One arginine gives this site its character: in the starting model, three acidic side chains of the antibody, drawn from both of its chains, form salt bridges with it. Around it lie a mostly nonpolar strand surface and a few loops. The target is an Immunity protein 35 domain-containing protein from Streptomyces, and the binder is an antibody Fv. All structures and outcomes here are computed, not measured: the effect of each swap was inferred from how a structure prediction model rated the interface.

Target sequence: MQAASSPVERMLKGRGLFLSVERSDAAEVVYVCVDDGLPGGYPVGYVISSRTGTWSAYARVRPGRIFATDEISSGLESVDEAVRAVVAHARYDDVLTA

Starting antibody, heavy and light chains: VH: QVQLQESGPGLVKPSETLSLTCTVSGGSIGLGPFDWGWIRQPPGKGLEWIGSIDADLKTYYNPSLKSRVTISVDTSKNQFSLKMNSMTAADTAVYYCAREGAYPDSDSGYKHQRLVDYWGQGTLVTVSS VL: QSALTQPPSVSGAPGQRVAISCTGSSASSAFGNAVHWYQQLPRTAPKLLIYGGDERASGVPDRFSGSQSGTSASLVITGLQPEDEADYFCQSYDSSLRALVFGTGTKVTVL

Folding the sequences together gives this model.
Amino acid sequence: MQAASSPVERMLKGRGLFLSVERSDAAEVVYVCVDDGLPGGYPVGYVISSRTGTWSAYARVRPGRIFATDEISSGLESVDEAVRAVVAHARYDDVLTA
Amino acid sequence: QVQLQESGPGLVKPSETLSLTCTVSGGSIGLGPFDWGWIRQPPGKGLEWIGSIDADLKTYYNPSLKSRVTISVDTSKNQFSLKMNSMTAADTAVYYCAREGAYPDSDSGYKHQRLVDYWGQGTLVTVSS
Amino acid sequence: QSALTQPPSVSGAPGQRVAISCTGSSASSAFGNAVHWYQQLPRTAPKLLIYGGDERASGVPDRFSGSQSGTSASLVITGLQPEDEADYFCQSYDSSLRALVFGTGTKVTVL
Repeated sequence: MQAASSPVERMLKGRGLFLSVERSDAAEVVYVCVDDGLPGGYPVGYVISSRTGTWSAYARVRPGRIFATDEISSGLESVDEAVRAVVAHARYDDVLTA
Repeated sequence: QVQLQESGPGLVKPSETLSLTCTVSGGSIGLGPFDWGWIRQPPGKGLEWIGSIDADLKTYYNPSLKSRVTISVDTSKNQFSLKMNSMTAADTAVYYCAREGAYPDSDSGYKHQRLVDYWGQGTLVTVSS
Repeated sequence: QSALTQPPSVSGAPGQRVAISCTGSSASSAFGNAVHWYQQLPRTAPKLLIYGGDERASGVPDRFSGSQSGTSASLVITGLQPEDEADYFCQSYDSSLRALVFGTGTKVTVL
């Protein structure tokens, strides 16, 4: 099952990105990852569902930080909207040049 | 299926330094909304949070222990570690490593729920001469 | 740092209901943050049981329920089973210290 809609999945693929899902006891976490040719890719952001079905988006926006992300949006009504927010804000161009 | 496993000595002499390592499998340190922490439990007693390290490698410690605790990460080995100086008999406990999740609270939209979603099996450390 | 207060023990016969309270101190450092509950079976690590005040973790039977209001939370076990005999800990978060705060623990005994 796709984590996001087909238009979002195609947009991600065109940018060298993919989604990876972790379901924990408390939430579903969907990672936005750079396809860098390594297993698991390189995560540049993630989105988290709440128990009421809204989504929060977190992205790596500050250069030089190892894995740290910042909250860029919350209360979003769909996973698609949250993933688009990560893509719009995340810094990942330096990963793709490796 | 994240798994955490403590390793280190089970016996420490008074005044010496405890050194424990937690090996993480089934997941990567620094990935996602997770801090990595240490919690201890004296035999027959309750749980005490020792400290944690976040994705920025910033550390946060229980104020009562802060002066003698250091937590660090080795991302190449996917491990994090605890050092605790000046051990006494009062430090005898089972030591757990833990993954701490920061999840949105559905009622507030912005409030993070901070909980432990994976625990190591625990390792008993006895402080005795 | 502040602890959350729990009764040291509660007991009940199989099939009965037990309740465990978790109360913050008058210091408000844990106020407004979710309370979580852990079950610790004998000689094992704790395991997440209830999160967000009232949500059951994966695989937790519906006889376990939680509630939270203000500085207090409650864990209720209905239809008590022998395998529910364990220690139970509540936990919240002190935002000013960025620290986890555990309750004092409650031993549940099944008679």

Residues are numbered sequentially along each chain. H: and L: mark the binder's heavy and light chains; target residues are labelled as such.

The arginine is target R51, met by H:D107, L:D54 and L:E55. The first heavy-chain loop, CDR-H1, lay on the strands: H:L31 against target Y31 and P43, H:P33 against V29, Y46 and I48. In CDR-H3, H:Y103 hydrogen-bonded to target S24 and H:P104 packed on I48. In CDR-H2, H:D56 formed a salt bridge with target R65. This antibody was the first template; each step tried one swap on the best design so far.

## Step 1: H:G32F

Predicted binding verdict, H:G32F in the binder: much worsened. The template stayed as it was. H:G32 sits in CDR-H1, where it made only slight contact with target Y31 and Y46. With phenylalanine there, the model could not settle on a trustworthy placement, so no new contacts can be read. Glycine has no side chain, and one plausible reading is that a large aromatic ring was too bulky for this spot.

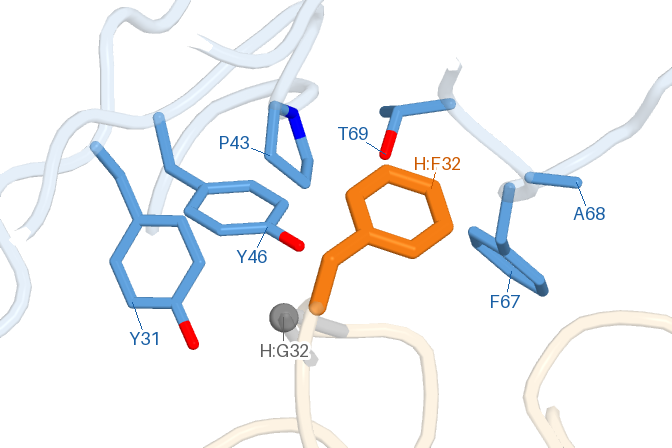
H:G32F in close-up, with the old side chain in gray, the new one in orange and target residues Y31, P43, Y46, F67, A68 and T69 in blue. Each close-up shows one of several predicted models, with close polar atoms joined by dashes; the text goes by what most predictions agree on, which may be fewer bonds.

## Step 2: L:D54G

Against the target, the L:D54G variant was predicted to perform far worse than the template, which was kept. L:D54 lies in the second light-chain loop, CDR-L2, and formed a salt bridge with target R51. Glycine has no side chain to carry a charge, so that partner was gone, and the model gave no dependable pose. The likely cause is the lost negative charge opposite an arginine.

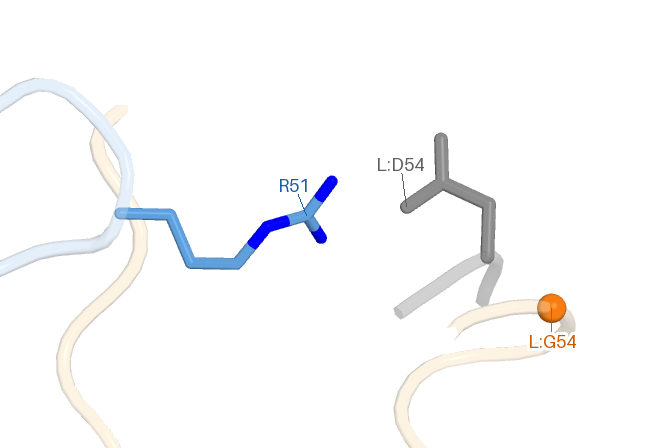
L:D54G in close-up, with target R51 drawn.

## Step 3: H:L31W

The H:L31W variant's predicted binding to the target far outperformed the template's, so tryptophan was carried forward. In CDR-H1, H:L31 had packed on target Y31 and P43. H:W31 kept both and added C33 and F67, while H:D56 gave up its packing on target A68. A larger aromatic surface probably suits this nonpolar patch, which offers aromatic side chains of its own.

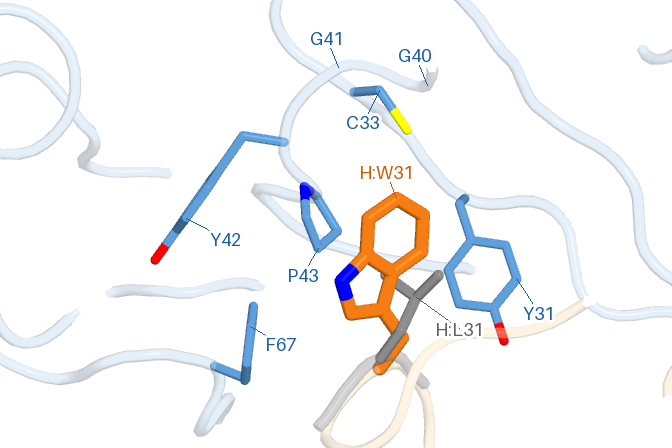
H:L31W in close-up, with target residues Y31, C33, G40, G41, Y42, P43 and F67 drawn.

## Step 4: H:P33E

Predicted binding verdict, H:P33E in the binder: much worsened. The template, now carrying H:W31, was unchanged. H:P33 is also in CDR-H1, and its nonpolar ring packed on target Y46 and I48. Glutamate left the model without a credible pose, so its contacts are unknown. A charged side chain facing a largely nonpolar surface, with no listed positive partner, is a reasonable explanation.

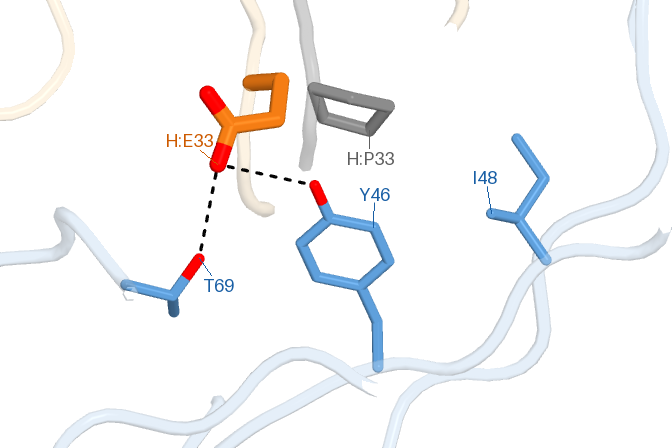
H:P33E in close-up, with target residues Y46, I48 and T69 drawn.

## Step 5: H:G30Q

Against the target, the H:G30Q variant was predicted to perform far worse than the template, and the swap was dropped. H:G30 stands at the edge of CDR-H1, next to H:W31, and only grazed target F67. Once glutamine replaced it, no pose could be trusted. The contacts therefore do not explain the result; at most, they show that the glycine had little direct contact to lose.

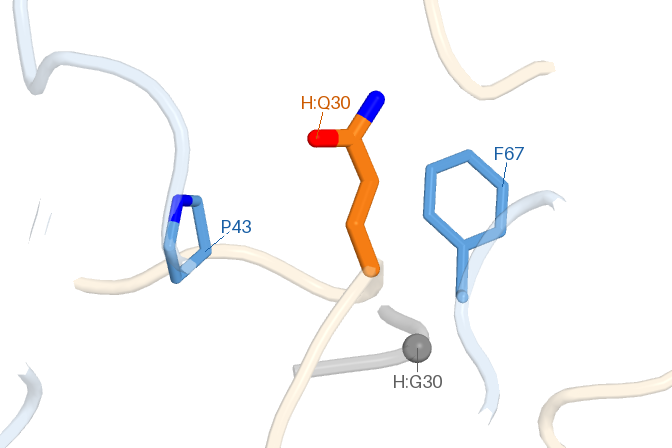
H:G30Q in close-up, with target residues P43 and F67 drawn.

## Step 6: H:P104F

The H:P104F variant's predicted binding to the target fell short of the template's, so proline stayed. H:P104 is in CDR-H3 and packed on target I48 and S56. H:F104 held I48 but not S56. Nearby, H:Y103 exchanged its hydrogen bond to target S24 for one to R51 and lost its packing on A27, while H:F34 gained packing on V29. The bigger ring seems to have brought no added contact of its own to pay for its size.

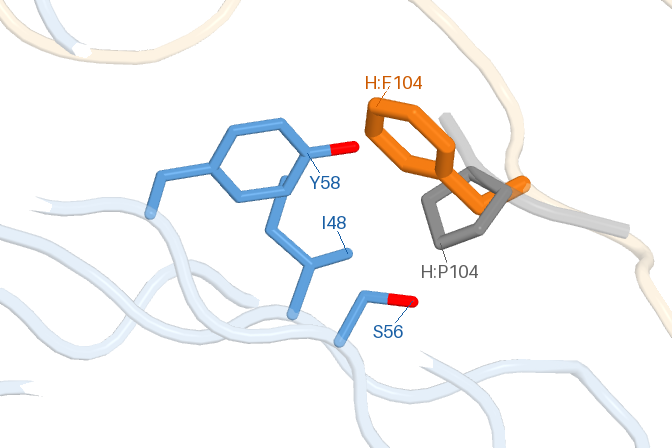
H:P104F in close-up, with target residues I48, S56 and Y58 drawn.

## Step 7: H:D56E

Predicted binding verdict, H:D56E in the binder: worsened. The template was retained. In CDR-H2, H:D56 formed a salt bridge with target R65. Glutamate has the same charge but a longer side chain, and its salt bridge went to target R62 instead. It also packed on A68, while H:W31 lost its packing on C33. Charge alone was apparently not enough; side-chain length probably matters here too.

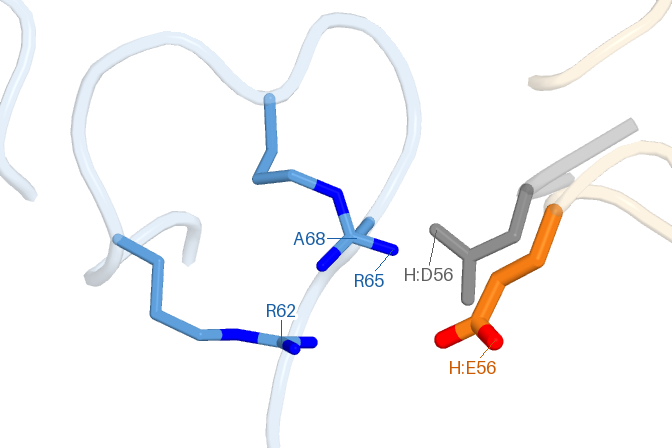
H:D56E in close-up, with target residues R62, R65 and A68 drawn.

## Step 8: H:G32P

Against the target, the H:G32P variant was predicted to perform better than the template, and it became the new one. H:G32 had barely met target Y31 and Y46. H:P32 packed on Y46 and F67, and its backbone hydrogen-bonded to Y31. Around it, H:P33 gained V29 but lost I48, H:F34 packed on E22, and H:L57 packed on I66. A compact nonpolar side chain likely gave this position useful surface without the bulk of the phenylalanine tried in step 1.

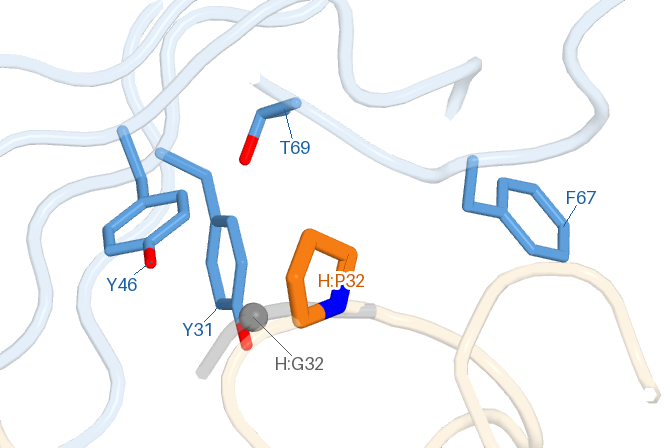
H:G32P in close-up, with target residues Y31, Y46, F67 and T69 drawn.

## Step 9: H:P104I

The H:P104I variant's predicted binding to the target outperformed the template's, so isoleucine was carried forward alongside H:W31 and H:P32. Where H:P104 had packed on target I48 alone, H:I104 packed on I48 and S50 and formed a backbone-to-backbone hydrogen bond with R51. H:Y103 gained a hydrogen bond to R51 but lost its packing on A26 and A27, and the backbone of L:S58 hydrogen-bonded to D25. The gain plausibly reflects a flexible nonpolar side chain that, unlike phenylalanine, widened its own contacts.

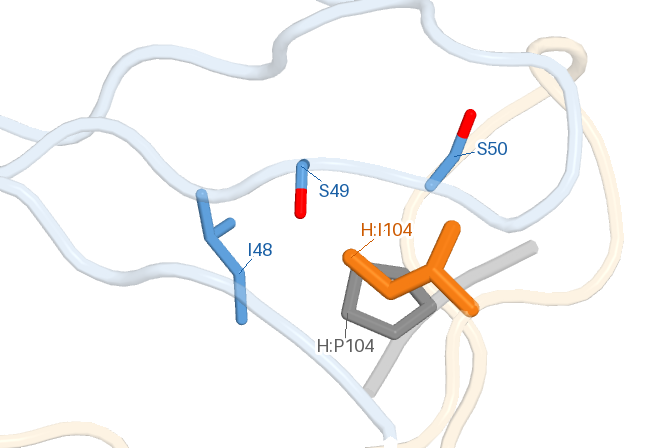
H:P104I in close-up, the old binder laid onto the new pose, with target residues I48, S49 and S50 drawn.

## Step 10: H:W31L

Predicted binding verdict, H:W31L in the binder: worsened. Tryptophan stayed in the template. This swap restored the original leucine, now beside H:P32 and H:I104. H:L31 packed on target Y31 and P43 but gave up C33 and F67, the same two contacts that had come with tryptophan in step 3. L:E55 also lost its packing on R51. The smaller side chain probably covers too little of the patch.

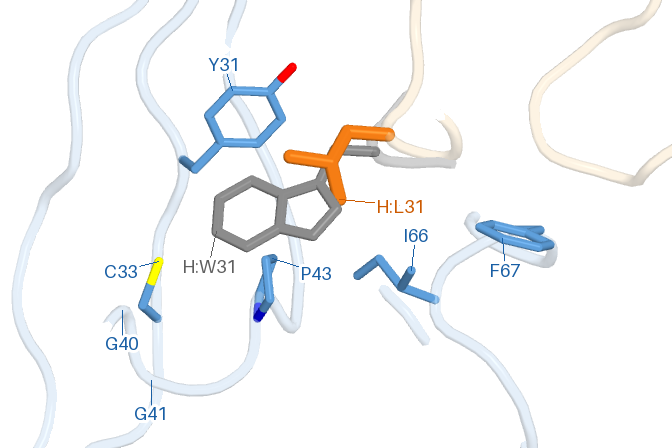
H:W31L in close-up, with target residues Y31, C33, G40, G41, P43, I66 and F67 drawn.

## Step 11: H:Y110T

Against the target, the H:Y110T variant was predicted to perform on par with the template, which was left unchanged. H:Y110, in CDR-H3, packed on target Y58. The smaller H:T110 lost that contact and only skimmed E71, while L:E55 lost its packing on R51. The aromatic pairing with Y58 therefore appears to add little to the predicted binding.

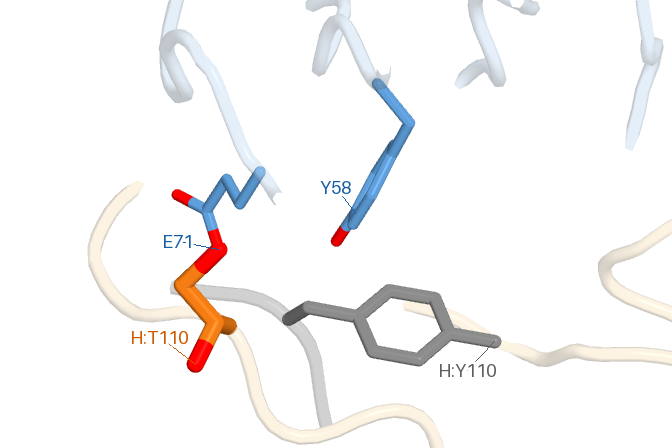
H:Y110T in close-up, with target residues Y58 and E71 drawn.

## Step 12: L:Y51F

The L:Y51F variant's predicted binding to the target paralleled the template's, and tyrosine was kept. L:Y51 is a framework residue beside CDR-L2. Its side chain hydrogen-bonded to the backbone of target D25 and packed on D25 and A26. Phenylalanine lacks the hydroxyl group, so the hydrogen bond went, yet both packing contacts remained. The ring may matter more here than the hydroxyl.

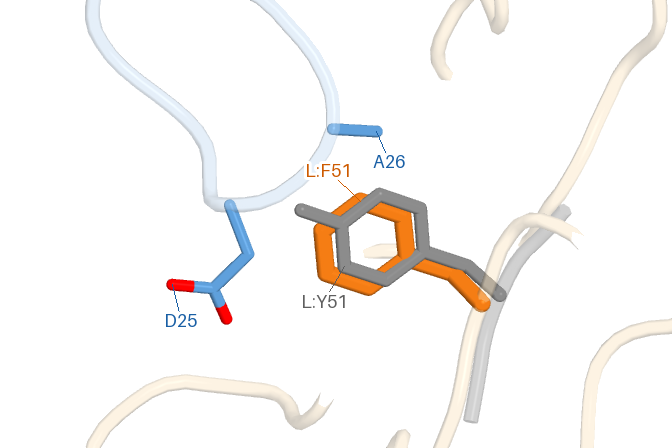
L:Y51F in close-up, with target residues D25 and A26 drawn.

## Step 13: H:D56N

Predicted binding verdict, H:D56N in the binder: worsened. The template kept its aspartate. H:D56 now both formed a salt bridge with target R65 and packed on A68. Asparagine is similar in size but uncharged: it held the packing and lost the salt bridge. A new salt bridge between H:K111 and target E71 did not make up the difference. Loss of the negative charge is the likeliest reason.

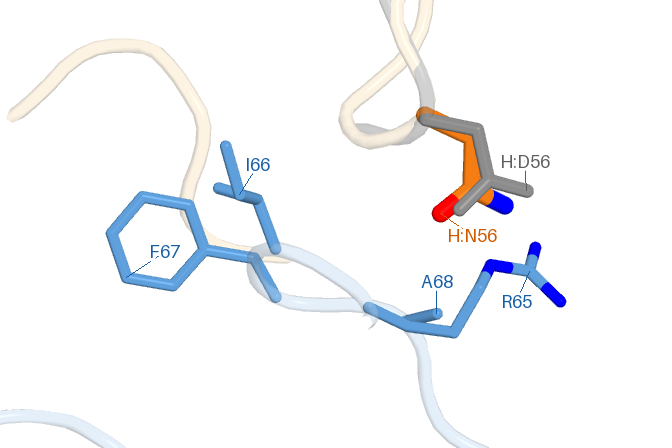
H:D56N in close-up, with target residues R65, I66, F67 and A68 drawn.

## Step 14: H:Y103R

Against the target, the H:Y103R variant was predicted to perform worse than the template, so the swap was not adopted. H:Y103, in CDR-H3, had hydrogen-bonded to target R51. H:R103 instead packed on A26 and hydrogen-bonded to its backbone. Its neighbour H:I104 lost its packing on I48 and S50 and its backbone hydrogen bond with R51. New contacts from H:A55 to F67 and A68, and from H:D56 to R65, did not compensate. The disruption around H:I104 probably accounts for much of the decline.

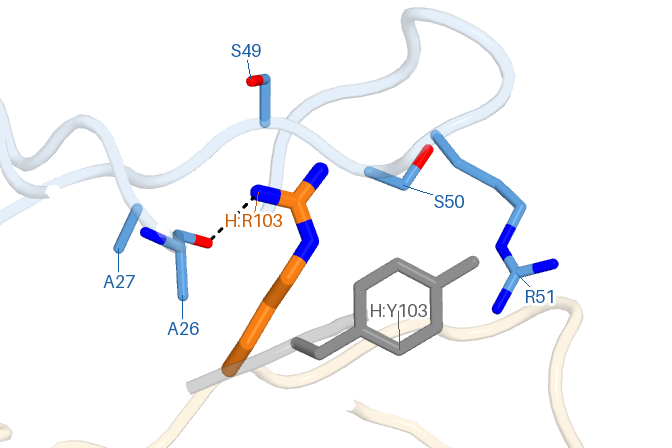
H:Y103R in close-up, with target residues A26, A27, S49, S50 and R51 drawn.

## Step 15: H:G30Q

The H:G30Q variant's predicted binding to the target again fell below the template's, and glycine stayed. This was the swap from step 5, retried beside H:P32 and H:I104. This time there was a readable pose: H:Q30 packed on target F67, which glycine had only grazed, while L:E55 lost its packing on R51. A polar side chain against an aromatic ring may be a poor trade, even when it adds a contact.

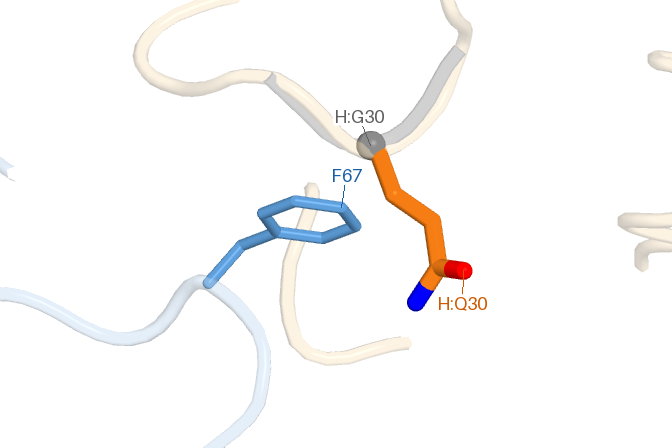
H:G30Q in close-up on the later template, with target residue F67 drawn.

## Step 16: H:D56W

Predicted binding verdict, H:D56W in the binder: much worsened. The template again kept H:D56. Tryptophan packed on target A68, as aspartate had, and its side chain hydrogen-bonded to the backbone of F67, but the salt bridge with R65 was gone. L:E55 also lost its packing on R51. A large neutral ring evidently could not stand in for a small acid beside an arginine.

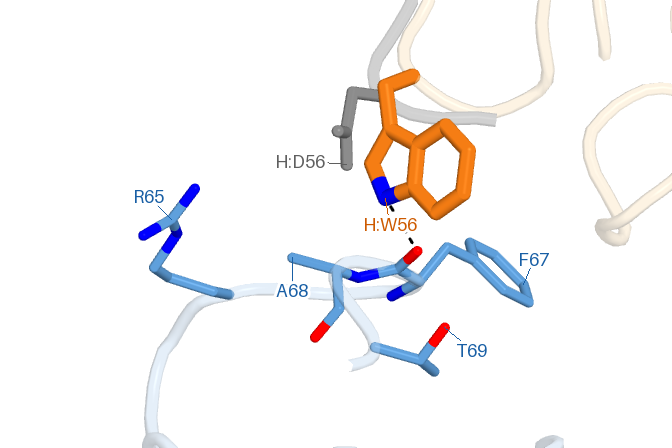
H:D56W in close-up, with target residues R65, F67, A68 and T69 drawn.

## The resulting design

The best design was the template from step 9, carrying H:L31W+G32P+P104I. Its binding was predicted to be far better than the starting antibody's, with a confidently modelled interface.

Final antibody, heavy and light chains: VH: QVQLQESGPGLVKPSETLSLTCTVSGGSIGWPPFDWGWIRQPPGKGLEWIGSIDADLKTYYNPSLKSRVTISVDTSKNQFSLKMNSMTAADTAVYYCAREGAYIDSDSGYKHQRLVDYWGQGTLVTVSS VL: QSALTQPPSVSGAPGQRVAISCTGSSASSAFGNAVHWYQQLPRTAPKLLIYGGDERASGVPDRFSGSQSGTSASLVITGLQPEDEADYFCQSYDSSLRALVFGTGTKVTVL

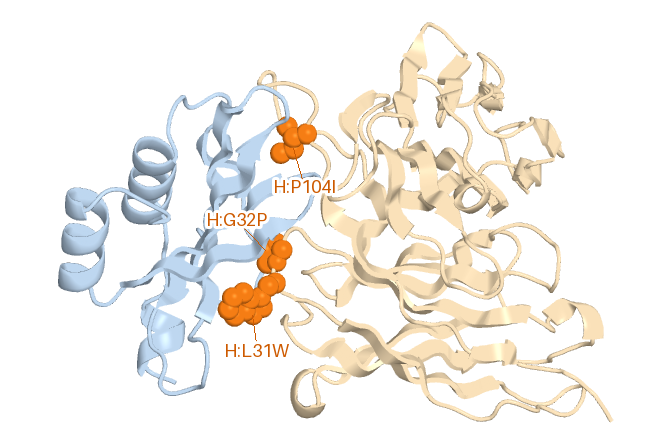
The whole final complex, with the target in pale blue, the binder in pale orange and the side chains that differ from the start as orange spheres.

## What this target wants from a binder

The predictions favor a broad nonpolar CDR-H1 against the strands. Position H:31 wants a large aromatic side chain over target Y31, C33, P43 and F67: tryptophan beat leucine in both directions. H:32 favors compact proline over glycine, while phenylalanine fared badly, though on an earlier template. H:33 should stay nonpolar; glutamate was the only alternative tried. H:30 is best left as glycine, since glutamine lost on two templates.

The arginines want acids of the right size. At H:56, aspartate facing target R65 was preferred to glutamate, asparagine and tryptophan, so both charge and length seem to count. L:D54 opposite R51 looks important, though only glycine tested it. L:E55 with R51 and H:R99 with target E22 are modelled salt bridges that no swap probed directly.

In CDR-H3, H:104 favors isoleucine, which reaches target I48 and S50, over proline or phenylalanine. H:103 favors tyrosine over arginine, but neighbouring contacts shifted too, so the cause is less certain. H:110 and the hydroxyl of L:Y51 seem tolerant, making them places where change may cost little.

What to avoid, then, is charge on the nonpolar strand surface, loss of the acids facing R51 and R65, and bulk that brings no new contact. These are leanings of a model, and only experiment can show whether any of these antibodies binds.